User: My target is 3-dehydroquinate dehydratase from the Terrabacteria group, and I have an 81-residue minibinder for it.

Target: MKIAIIHGPNLNMLGKRSKEHYGILTLDEICDMIIEKFPSVDFIFFQSNHEGQIIDFIQDVYVDGLVINAGAYTHTSIAIRDALEILTIPKIEVHLSNIYLREPFRHTNYIKDVVLKTFYGEKELSYLKGIQFLVEKIQEIK

Starting binder: GAEELRAAEERFVRQLLRPGSSQYLLIRSQLRNYAKKLPPEERREFLRRVKERAAGQADPERRARIEEFFEKLRSHLEKPQ

This is the structural model for those sequences.
């Protein structure tokens, strides 16, 4: 089983951002936790600050399922939304913070309607819950 | 086979030496997935060769990052399944 996990802009700076919203773990530590929890899954981790690089990665990816935390592009990128829509594999969305308790401009979510489910507001636990859901969905399709 | 193993070795060395912003998270995940499918002795030798070739061609700062990269990768591959 192969799962791609995409992180959008600024998520490479986790550990230096607001601990209230993002927690204390670095991106590397979150990925380590994911590997430890799901040792039989072949993960592909990708992070970029560049919208076009995220789109190019989505177009070229060959996996059984996809996880995305698009960062700020969640609220602005129809282009990433359209790229995700082309994929027929199961997809889920993750956020570290509860975006709906933050600034009003974060309440628009262009990604939610092209994924199966959005997991948010539980920091790194949102990833574990989301990935568990995705693994189960991939297994049901098989 | 032996040719596929050498091609993979060359590919990962080239990726680790790529100038500018490095996708070390991506490279490490791809290398983990490839290496865990190898028999244990072959895996150990393959990772040693990739590390030595990449570190040997890298400047001191990049060499330190390559050493850390392989330490983290080894710990992931040696954990109980």
């Amino acid at each position: 089983m192969k799962i791609a996990i995409i992180h959008g802009p600024n998520l490479n700076m986790l550990g230096k951002r607001s601990k209230e919203h993002y927690g204390i773990l670095t991106l590397d530590e979150i990925c380590d936790m994911i590997i430890e929890k799901f040792p039989s899954v072949d993960f592909i981790f990708f992070q970029s600050n560049h919208e076009g690089q995220i789109i190019d990665f989505i177009q070229d990816v060959y996996v059984d399922g996809l996880v995305i935390n698009a960062g700020a592009y969640t609220h602005t990128s129809i282009a990433i939304r359209d790229a995700l829509e082309i994929l027929t594999i199961p997809k889920i969305e993750v956020h570290l913070s509860n975006i709906y308790l933050r600034e009003p401009f974060r309440h628009t979510n262009y990604i939610k309607d092209v994924v199966l489910k959005t997991f948010y507001g539980e920091k790194e636990l949102s990833y574990l819950k989301g990935i568990q859901f995705l693994v189960e969905k991939i297994q049901e399709i098989k | 086979g032996a040719e596929e193993l050498r091609a993979a070795e060359e590919r990962f060395v080239r990726q680790l030496l790529r100038p500018g912003s490095s996708q070390y998270l991506l490279i490490r995940s791809q290398l983990r997935n490839y290496a865990k499918k190898l028999p244990p002795e072959e895996r150990r030798e393959f990772l040693r060769r990739v590390k030595e070739r990449a570190a040997g061609q890298a400047d001191p700062e990049r060499r330190a990052r390559i050493e850390e990269f392989f330490e983290k990768l080894r710990s992931h591959l040696e954990k109980p399944q």

What is the site like?

Model: It spans a helix and a neighbouring strand of the target. The helix carries acidic Asp28, Asp32 and Glu36 alongside nonpolar Leu27, Cys31 and Ile35. The strand, Asp42 to Gln47, offers exposed backbone and the rings of Phe45 and Phe46. All structures and binding effects here are computed, not measured.

The binder's second helix follows the strand: Leu26, Ser29 and Asn33 hydrogen-bond to its backbone, while Lys36 and Lys37 pair with target Asp42. The binder's fourth helix faces the acidic helix.

User: Would ordering Q23E, L25I, L26F and H76R together give me a better binder than I have now?

Model: No, a far worse one is predicted. Originally, binder Gln23 and Leu26 lie against target Phe46, binder Leu25 against target Leu27, Cys31 and Phe45, and binder His76 bonds to target Asp32. The variant has no reliable placement, so no single replacement can be blamed. The start remains the working design.

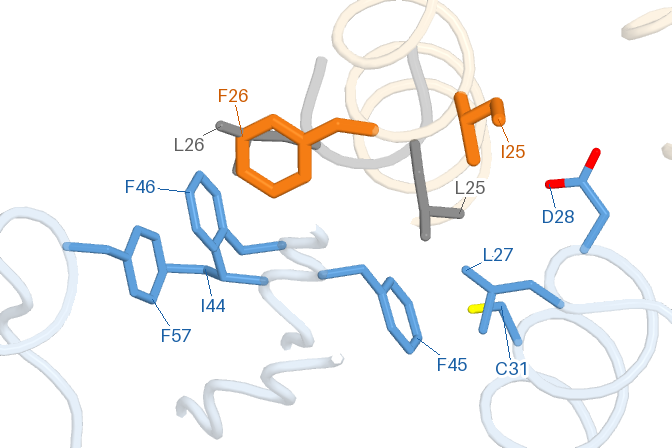
L26F and L25I near target Leu27, Phe45 and Phe46, with old side chains gray, new ones orange and target residues blue. The close-ups each come from a single predicted structure, whose polar contacts are dashed; the text counts only contacts that most of the models share.

User: Does the A2E, Q23A, N33S, G56P variant outperform the working design?

Model: No, it is predicted to underperform. Binder Gln23 and Asn33 bond to the backbone of target Gln47 and Phe43, whereas the shorter alanine and serine make no lasting contact, and salt bridges shift elsewhere. Binder positions 2 and 56 stay off the target, so the lost strand contacts are the likelier cause.

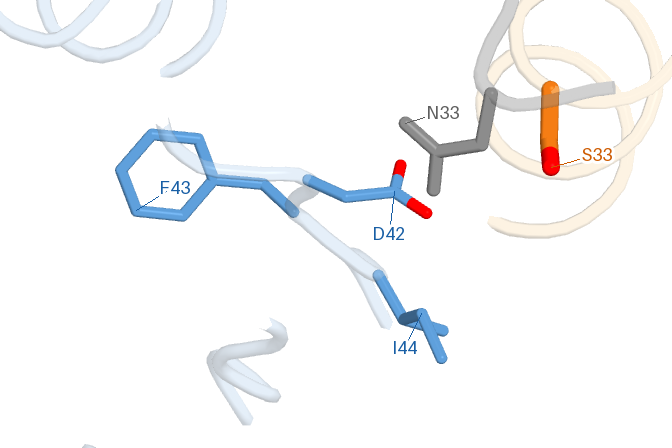
N33S beside target Asp42, Phe43 and Ile44.

User: Should I consider Q23M, Y24F, R28L and R32F a downgrade?

Model: Yes, a large predicted downgrade, with no dependable bound structure. The nonpolar replacements cannot reproduce binder Arg28's salt bridge to target Asp28, or the bonds from binder Gln23 and Arg32 to the target backbone. Their individual effects are unresolved.

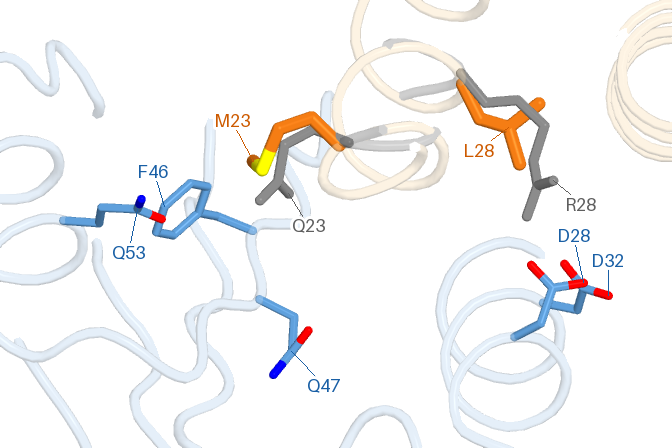
Q23M and R28L overlaid on the earlier pose, near target Asp28, Phe46 and Gln47.

User: Would L26I, R28E, Q30E and R32L give me a better binder?

Model: No, expect a far worse one, which finds no convincing position. Binder Arg28, the partner of target Asp28, turns acidic, and binder Arg32, which lies on target Ile35, loses its charge. Added negative charge may suit this acidic site poorly.

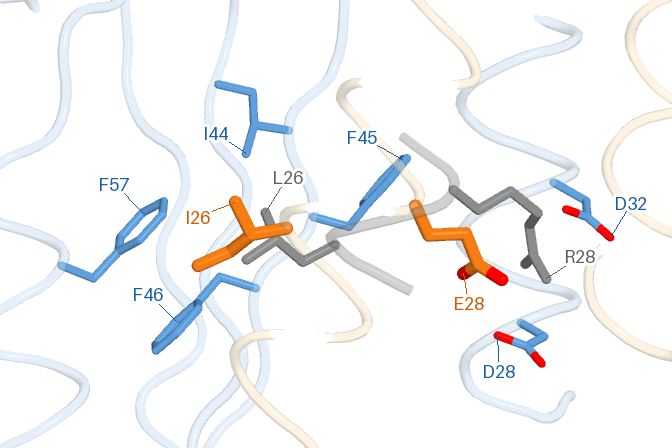
L26I and R28E with target Asp28, Asp32, Phe45 and Phe46.

User: Does R32F with H76R outperform the working design?

Model: Yes, it outperforms in the predictions and becomes the working design. Binder Phe32 gives up arginine's bond to the backbone of target Pro39 but still rests on Ile35. Binder Arg76 turns histidine's hydrogen bond with target Asp32 into a salt bridge and also reaches Ile35. Pairing the acid while covering its nonpolar neighbour plausibly helps, though the credit belongs to the pair.

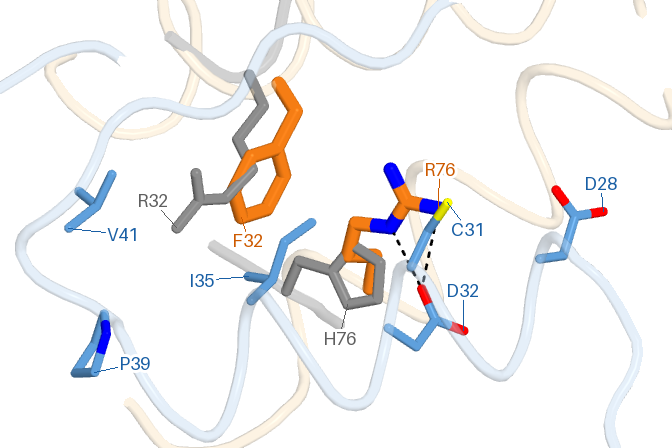
H76R and R32F around target Asp32, Ile35 and Pro39.

User: Is L25M with L26M a downgrade from that?

Model: Yes, a steep computed downgrade, without a trustworthy pose. The binder's two leucines cover target Leu27, Cys31, Phe45, Phe46 and Phe57. Methionine is also nonpolar but unbranched and more flexible, which suggests that shape matters at one or both positions.

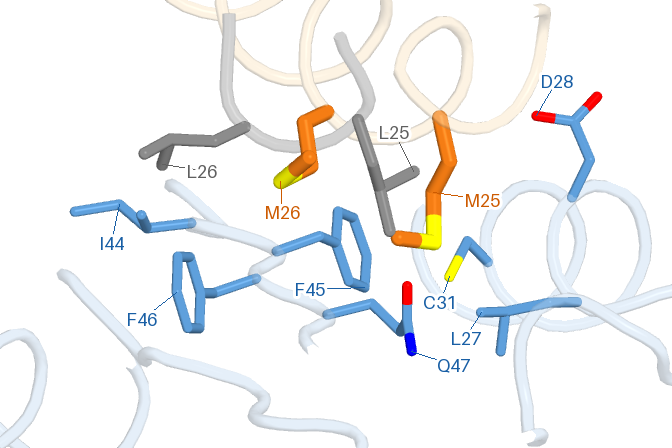
L25M and L26M against target Leu27, Cys31, Phe45 and Phe46.

User: Would ordering F32L, N33D, K36L and R76L improve my binder?

Model: No, predicted binding is far worse, and the placement is uncertain. The leucines at binder positions 36 and 76 cannot keep the salt bridges to target Asp42 and Asp32. Binder Asp33 would also put an acid beside target Asp42, probably causing repulsion.

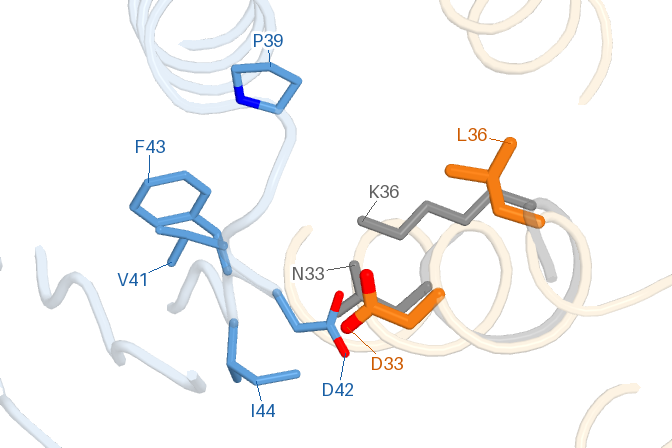
N33D and K36L superimposed on the earlier pose, by target Asp42 and Phe43.

User: Does the Q23H, Q30E, K72R, R76K variant outperform the working design?

Model: No, it is expected to underperform. Binder Lys76 pairs with target Glu36 and lacks arginine's contact with Ile35, while binder Arg72 bridges to target Asp32 instead of Asp28. Binder His23 loses a faint contact with target Phe46. Salt bridges remain available, so the lost packing may matter more.

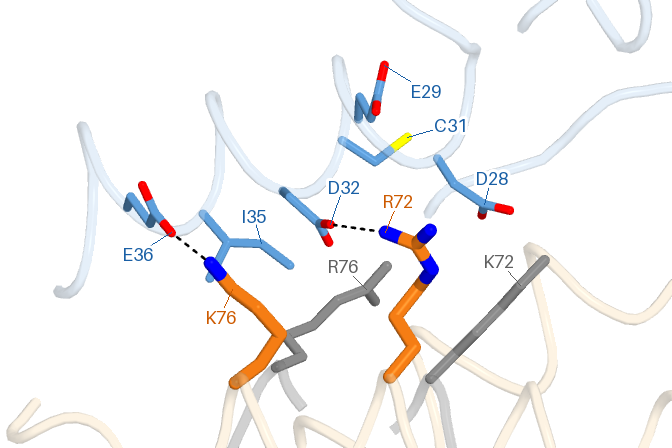
R76K and K72R along target Asp28, Asp32, Ile35 and Glu36.

User: Should R28Y, N33Y, K36N and Q81Y count as a downgrade?

Model: Yes, a severe one as modelled, with no clear binding arrangement. Binder positions 28 and 36 lose the charges that pair with target Asp28 and Asp42. Tyrosine may also be too bulky where binder Asn33 meets the target strand.

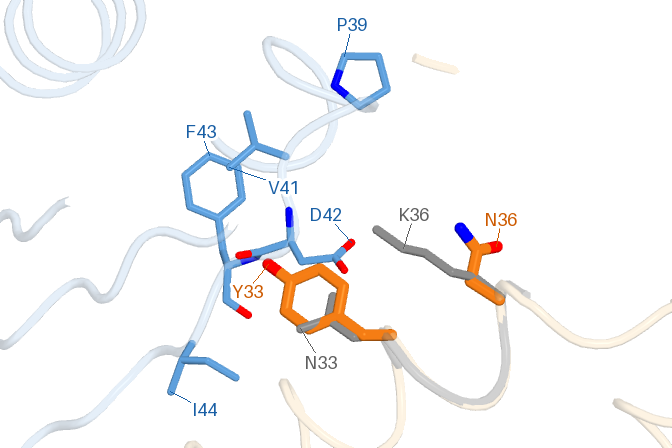
N33Y and K36N laid onto the earlier pose, near target Val41, Asp42 and Phe43.

User: Would L26P, R28G, K72R and R76Q make a better binder?

Model: No, a far worse one by prediction, and its contacts cannot be assigned. Binder Leu26 shares a backbone hydrogen bond with target Phe45, and proline has no amide hydrogen to donate. Glycine may loosen the helix, and binder Gln76 cannot form the salt bridge to target Asp32.

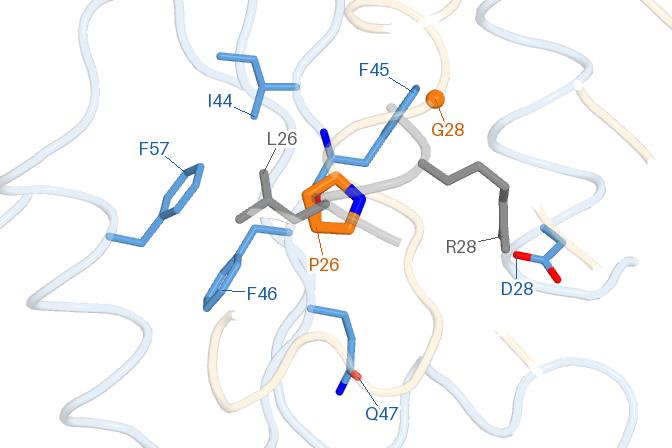
L26P and R28G near target Asp28, Phe45 and Phe46.

User: Does R28A with Q30R outperform the working design?

Model: No, it is predicted to underperform badly, with no settled pose. Alanine removes the bridge from binder Arg28 to target Asp28, and a long, charged side chain replaces binder Gln30, which only grazes target Ile44. These contacts do not reveal which matters more.

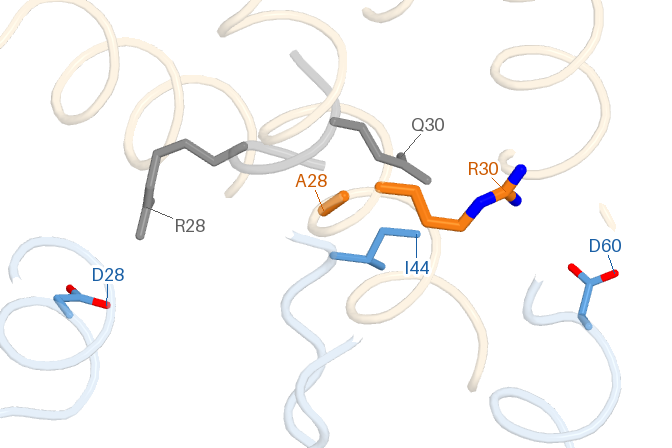
Q30R and R28A with target Asp28, Ile44 and Asp60.

User: Is the L26E, F32Y, K36Q, K72R variant a downgrade?

Model: Yes, a major predicted downgrade that cannot be placed reliably. Glutamate puts a charge where binder Leu26 lies against target Phe46 and Phe57, and burying it would probably be costly. Binder Gln36 also lacks the charge that pairs with target Asp42.

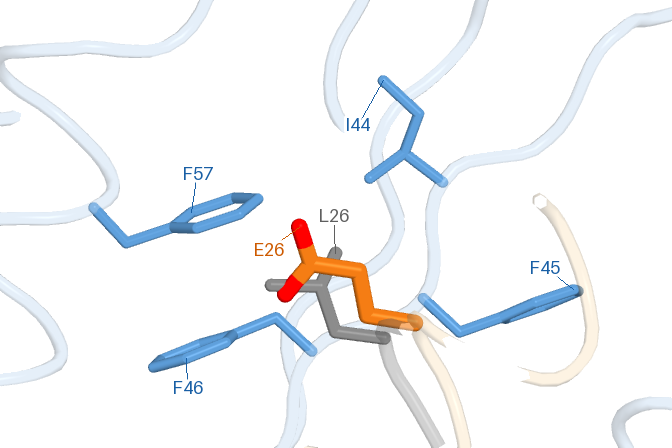
L26E beside target Phe45, Phe46 and Phe57.

User: Would ordering Q23E with N33S give me a better binder?

Model: No, a much worse one is expected, with no credible pose. Serine is probably too short to keep binder Asn33's bond to the backbone of target Phe43, consistent with the earlier N33S variant. Binder Gln23 only brushes target Phe46, but a new charge there could contribute.

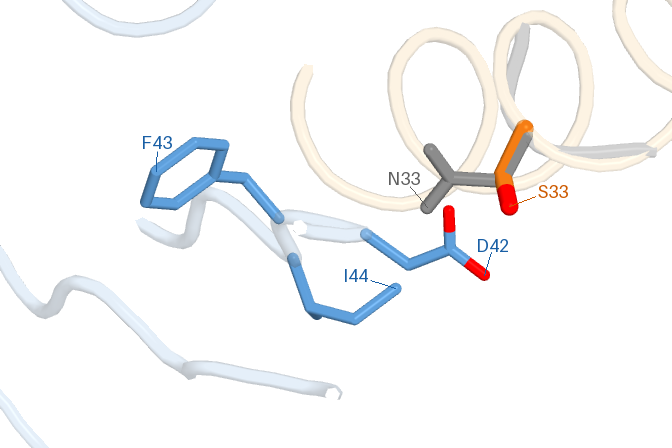
N33S overlaid on the earlier pose, next to target Asp42, Phe43 and Ile44.

User: Does L25T with N33L outperform the working design?

Model: No, it falls far behind in the predictions and sits differently on the target. Binder Thr25 keeps target Phe45 but trades Leu27 and Cys31 for hydrogen bonds to Asp28 and Asp32. Binder Leu33 leaves target Asp42 and Phe43 for Ile44 and Phe57. Reversing the polarity of both positions seems to undo the original alignment.

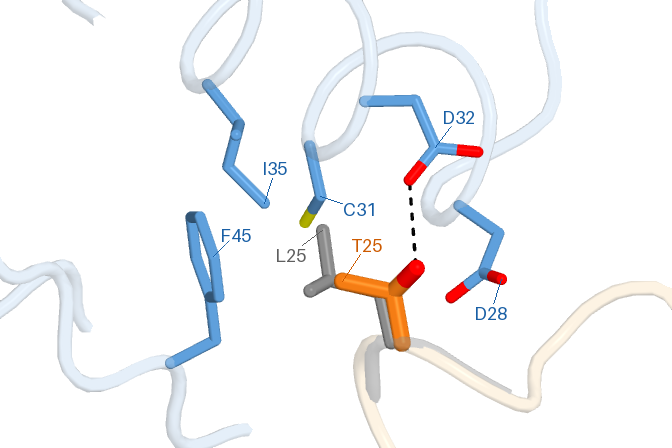
L25T with the old binder laid onto the new pose, near target Asp28, Asp32 and Phe45.

User: Should I consider R28A, K36R, P39S and E71A a downgrade?

Model: No, a predicted upgrade, and all four replacements enter the working design. Binder Arg36 keeps the bridge to target Asp42 and adds hydrogen bonds to the backbone of target Pro39 and Val41, as its broad guanidinium group allows. That is the likeliest gain, since binder positions 39 and 71 make no lasting contact. Binder Ala28 gives up target Asp28 and binder Leu25 leaves target Cys31, so those contacts appear dispensable here.

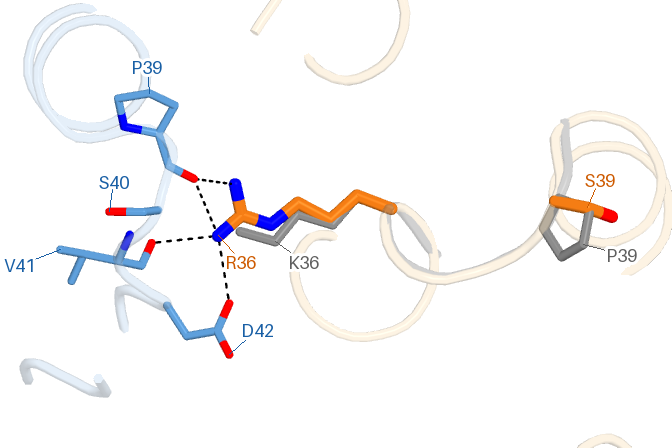
The binder's K36R and P39S, with target Pro39, Val41 and Asp42.

User: Would R36K with K72R give me a better binder than that?

Model: No, a worse one is predicted. Binder Lys36 keeps target Asp42 but loses the backbone bonds, which supports a role for arginine there. Binder Arg72 still pairs with target Asp28, although binder Lys79 loses its bridge to target Asp32, so the cause is not isolated.

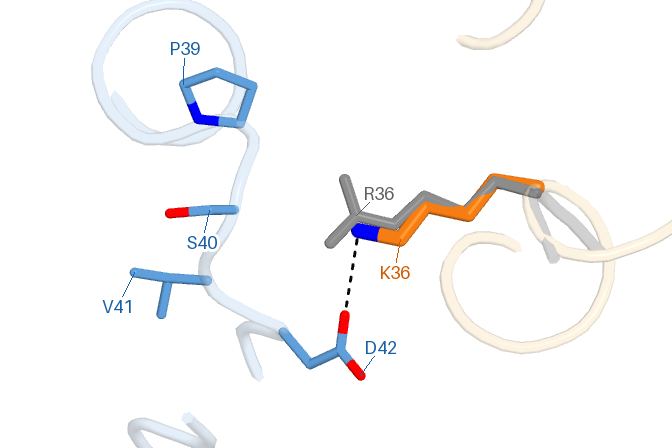
R36K beside target Pro39, Val41 and Asp42.

User: Does S29I with R76Q outperform the working design?

Model: No, its computed binding is far poorer, with no well-defined pose. Binder Ser29 sits against target Ile44 and Phe45 and bonds to the latter's backbone, so isoleucine, bulkier and without a hydroxyl, may not fit. Binder Gln76 also forfeits the salt bridge to target Asp32.

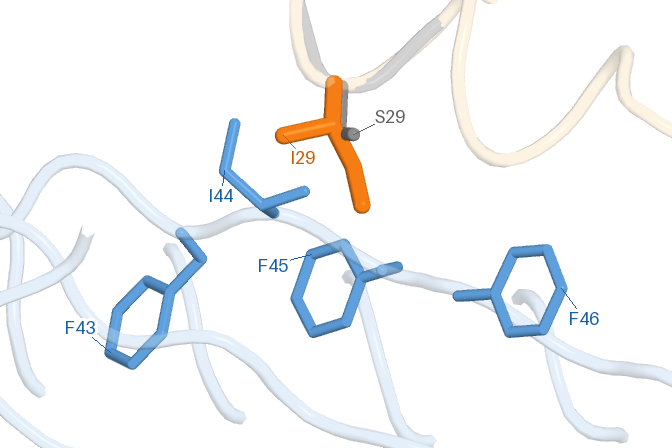
S29I superimposed on the earlier pose, against target Ile44 and Phe45.

User: Is Q30E with K72R a downgrade?

Model: No, essentially a lateral move in predicted binding, so the working design stays. Binder position 30 skims target Ile44 either way. Binder Arg72 keeps the bridge to target Asp28 and adds Asp32, and binder Leu25 gains target Phe46, but the extra contacts bring no evident benefit.

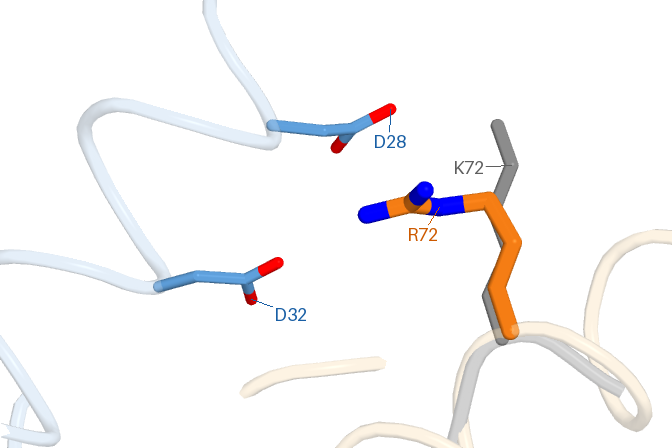
K72R with target Asp28 and Asp32.

User: Would ordering K72Q with Q81F give me a better binder?

Model: No, a far worse one is predicted, with no reliable placement. Glutamine removes the charge pairing binder Lys72 with target Asp28, while binder Gln81 only lightly touches target Ile35 and Pro39. The lost charge is the likelier cause, though the phenylalanine may contribute.

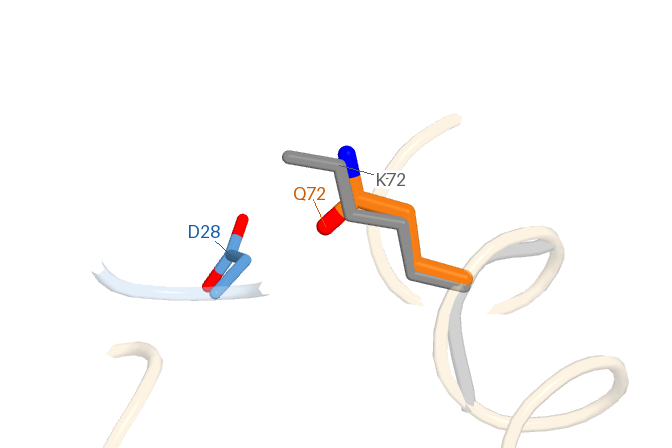
K72Q laid onto the earlier pose, beside target Asp28.

User: Which design comes out best overall?

Model: The one carrying R28A, R32F, K36R, P39S, E71A and H76R. It is predicted to bind far better than the start, with a confidently modelled interface.

Final binder: GAEELRAAEERFVRQLLRPGSSQYLLIASQLFNYARKLSPEERREFLRRVKERAAGQADPERRARIEEFFAKLRSRLEKPQ

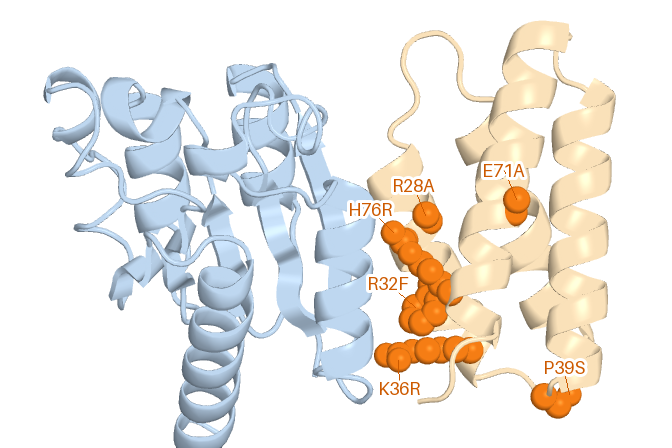
The final complex, with the target pale blue, the binder pale orange and side chains that differ from the start as orange spheres.

User: What does this target want from a binder?

Model: The predictions favor leucines at binder positions 25 and 26, covering target Leu27, Phe45, Phe46 and Phe57, with the binder's compact, polar Ser29 and Asn33 bonding to the strand backbone. They also favor binder Phe32 and Arg76 together over target Ile35.

Around that core, they favor positive side chains: binder Arg36 and Lys37 at target Asp42, lysine or arginine at binder position 72 for target Asp28, and binder Arg76 and Lys79 toward target Asp32 and Glu36. Arginine appears preferable to lysine at 36 and 76, while binder position 28 can do without a charge.

They argue against reshaping the leucine pair, enlarging Ser29, replacing Asn33 or neutralizing binder positions 36, 72 and 76. Every variant combines replacements, so each of these preferences remains an inference.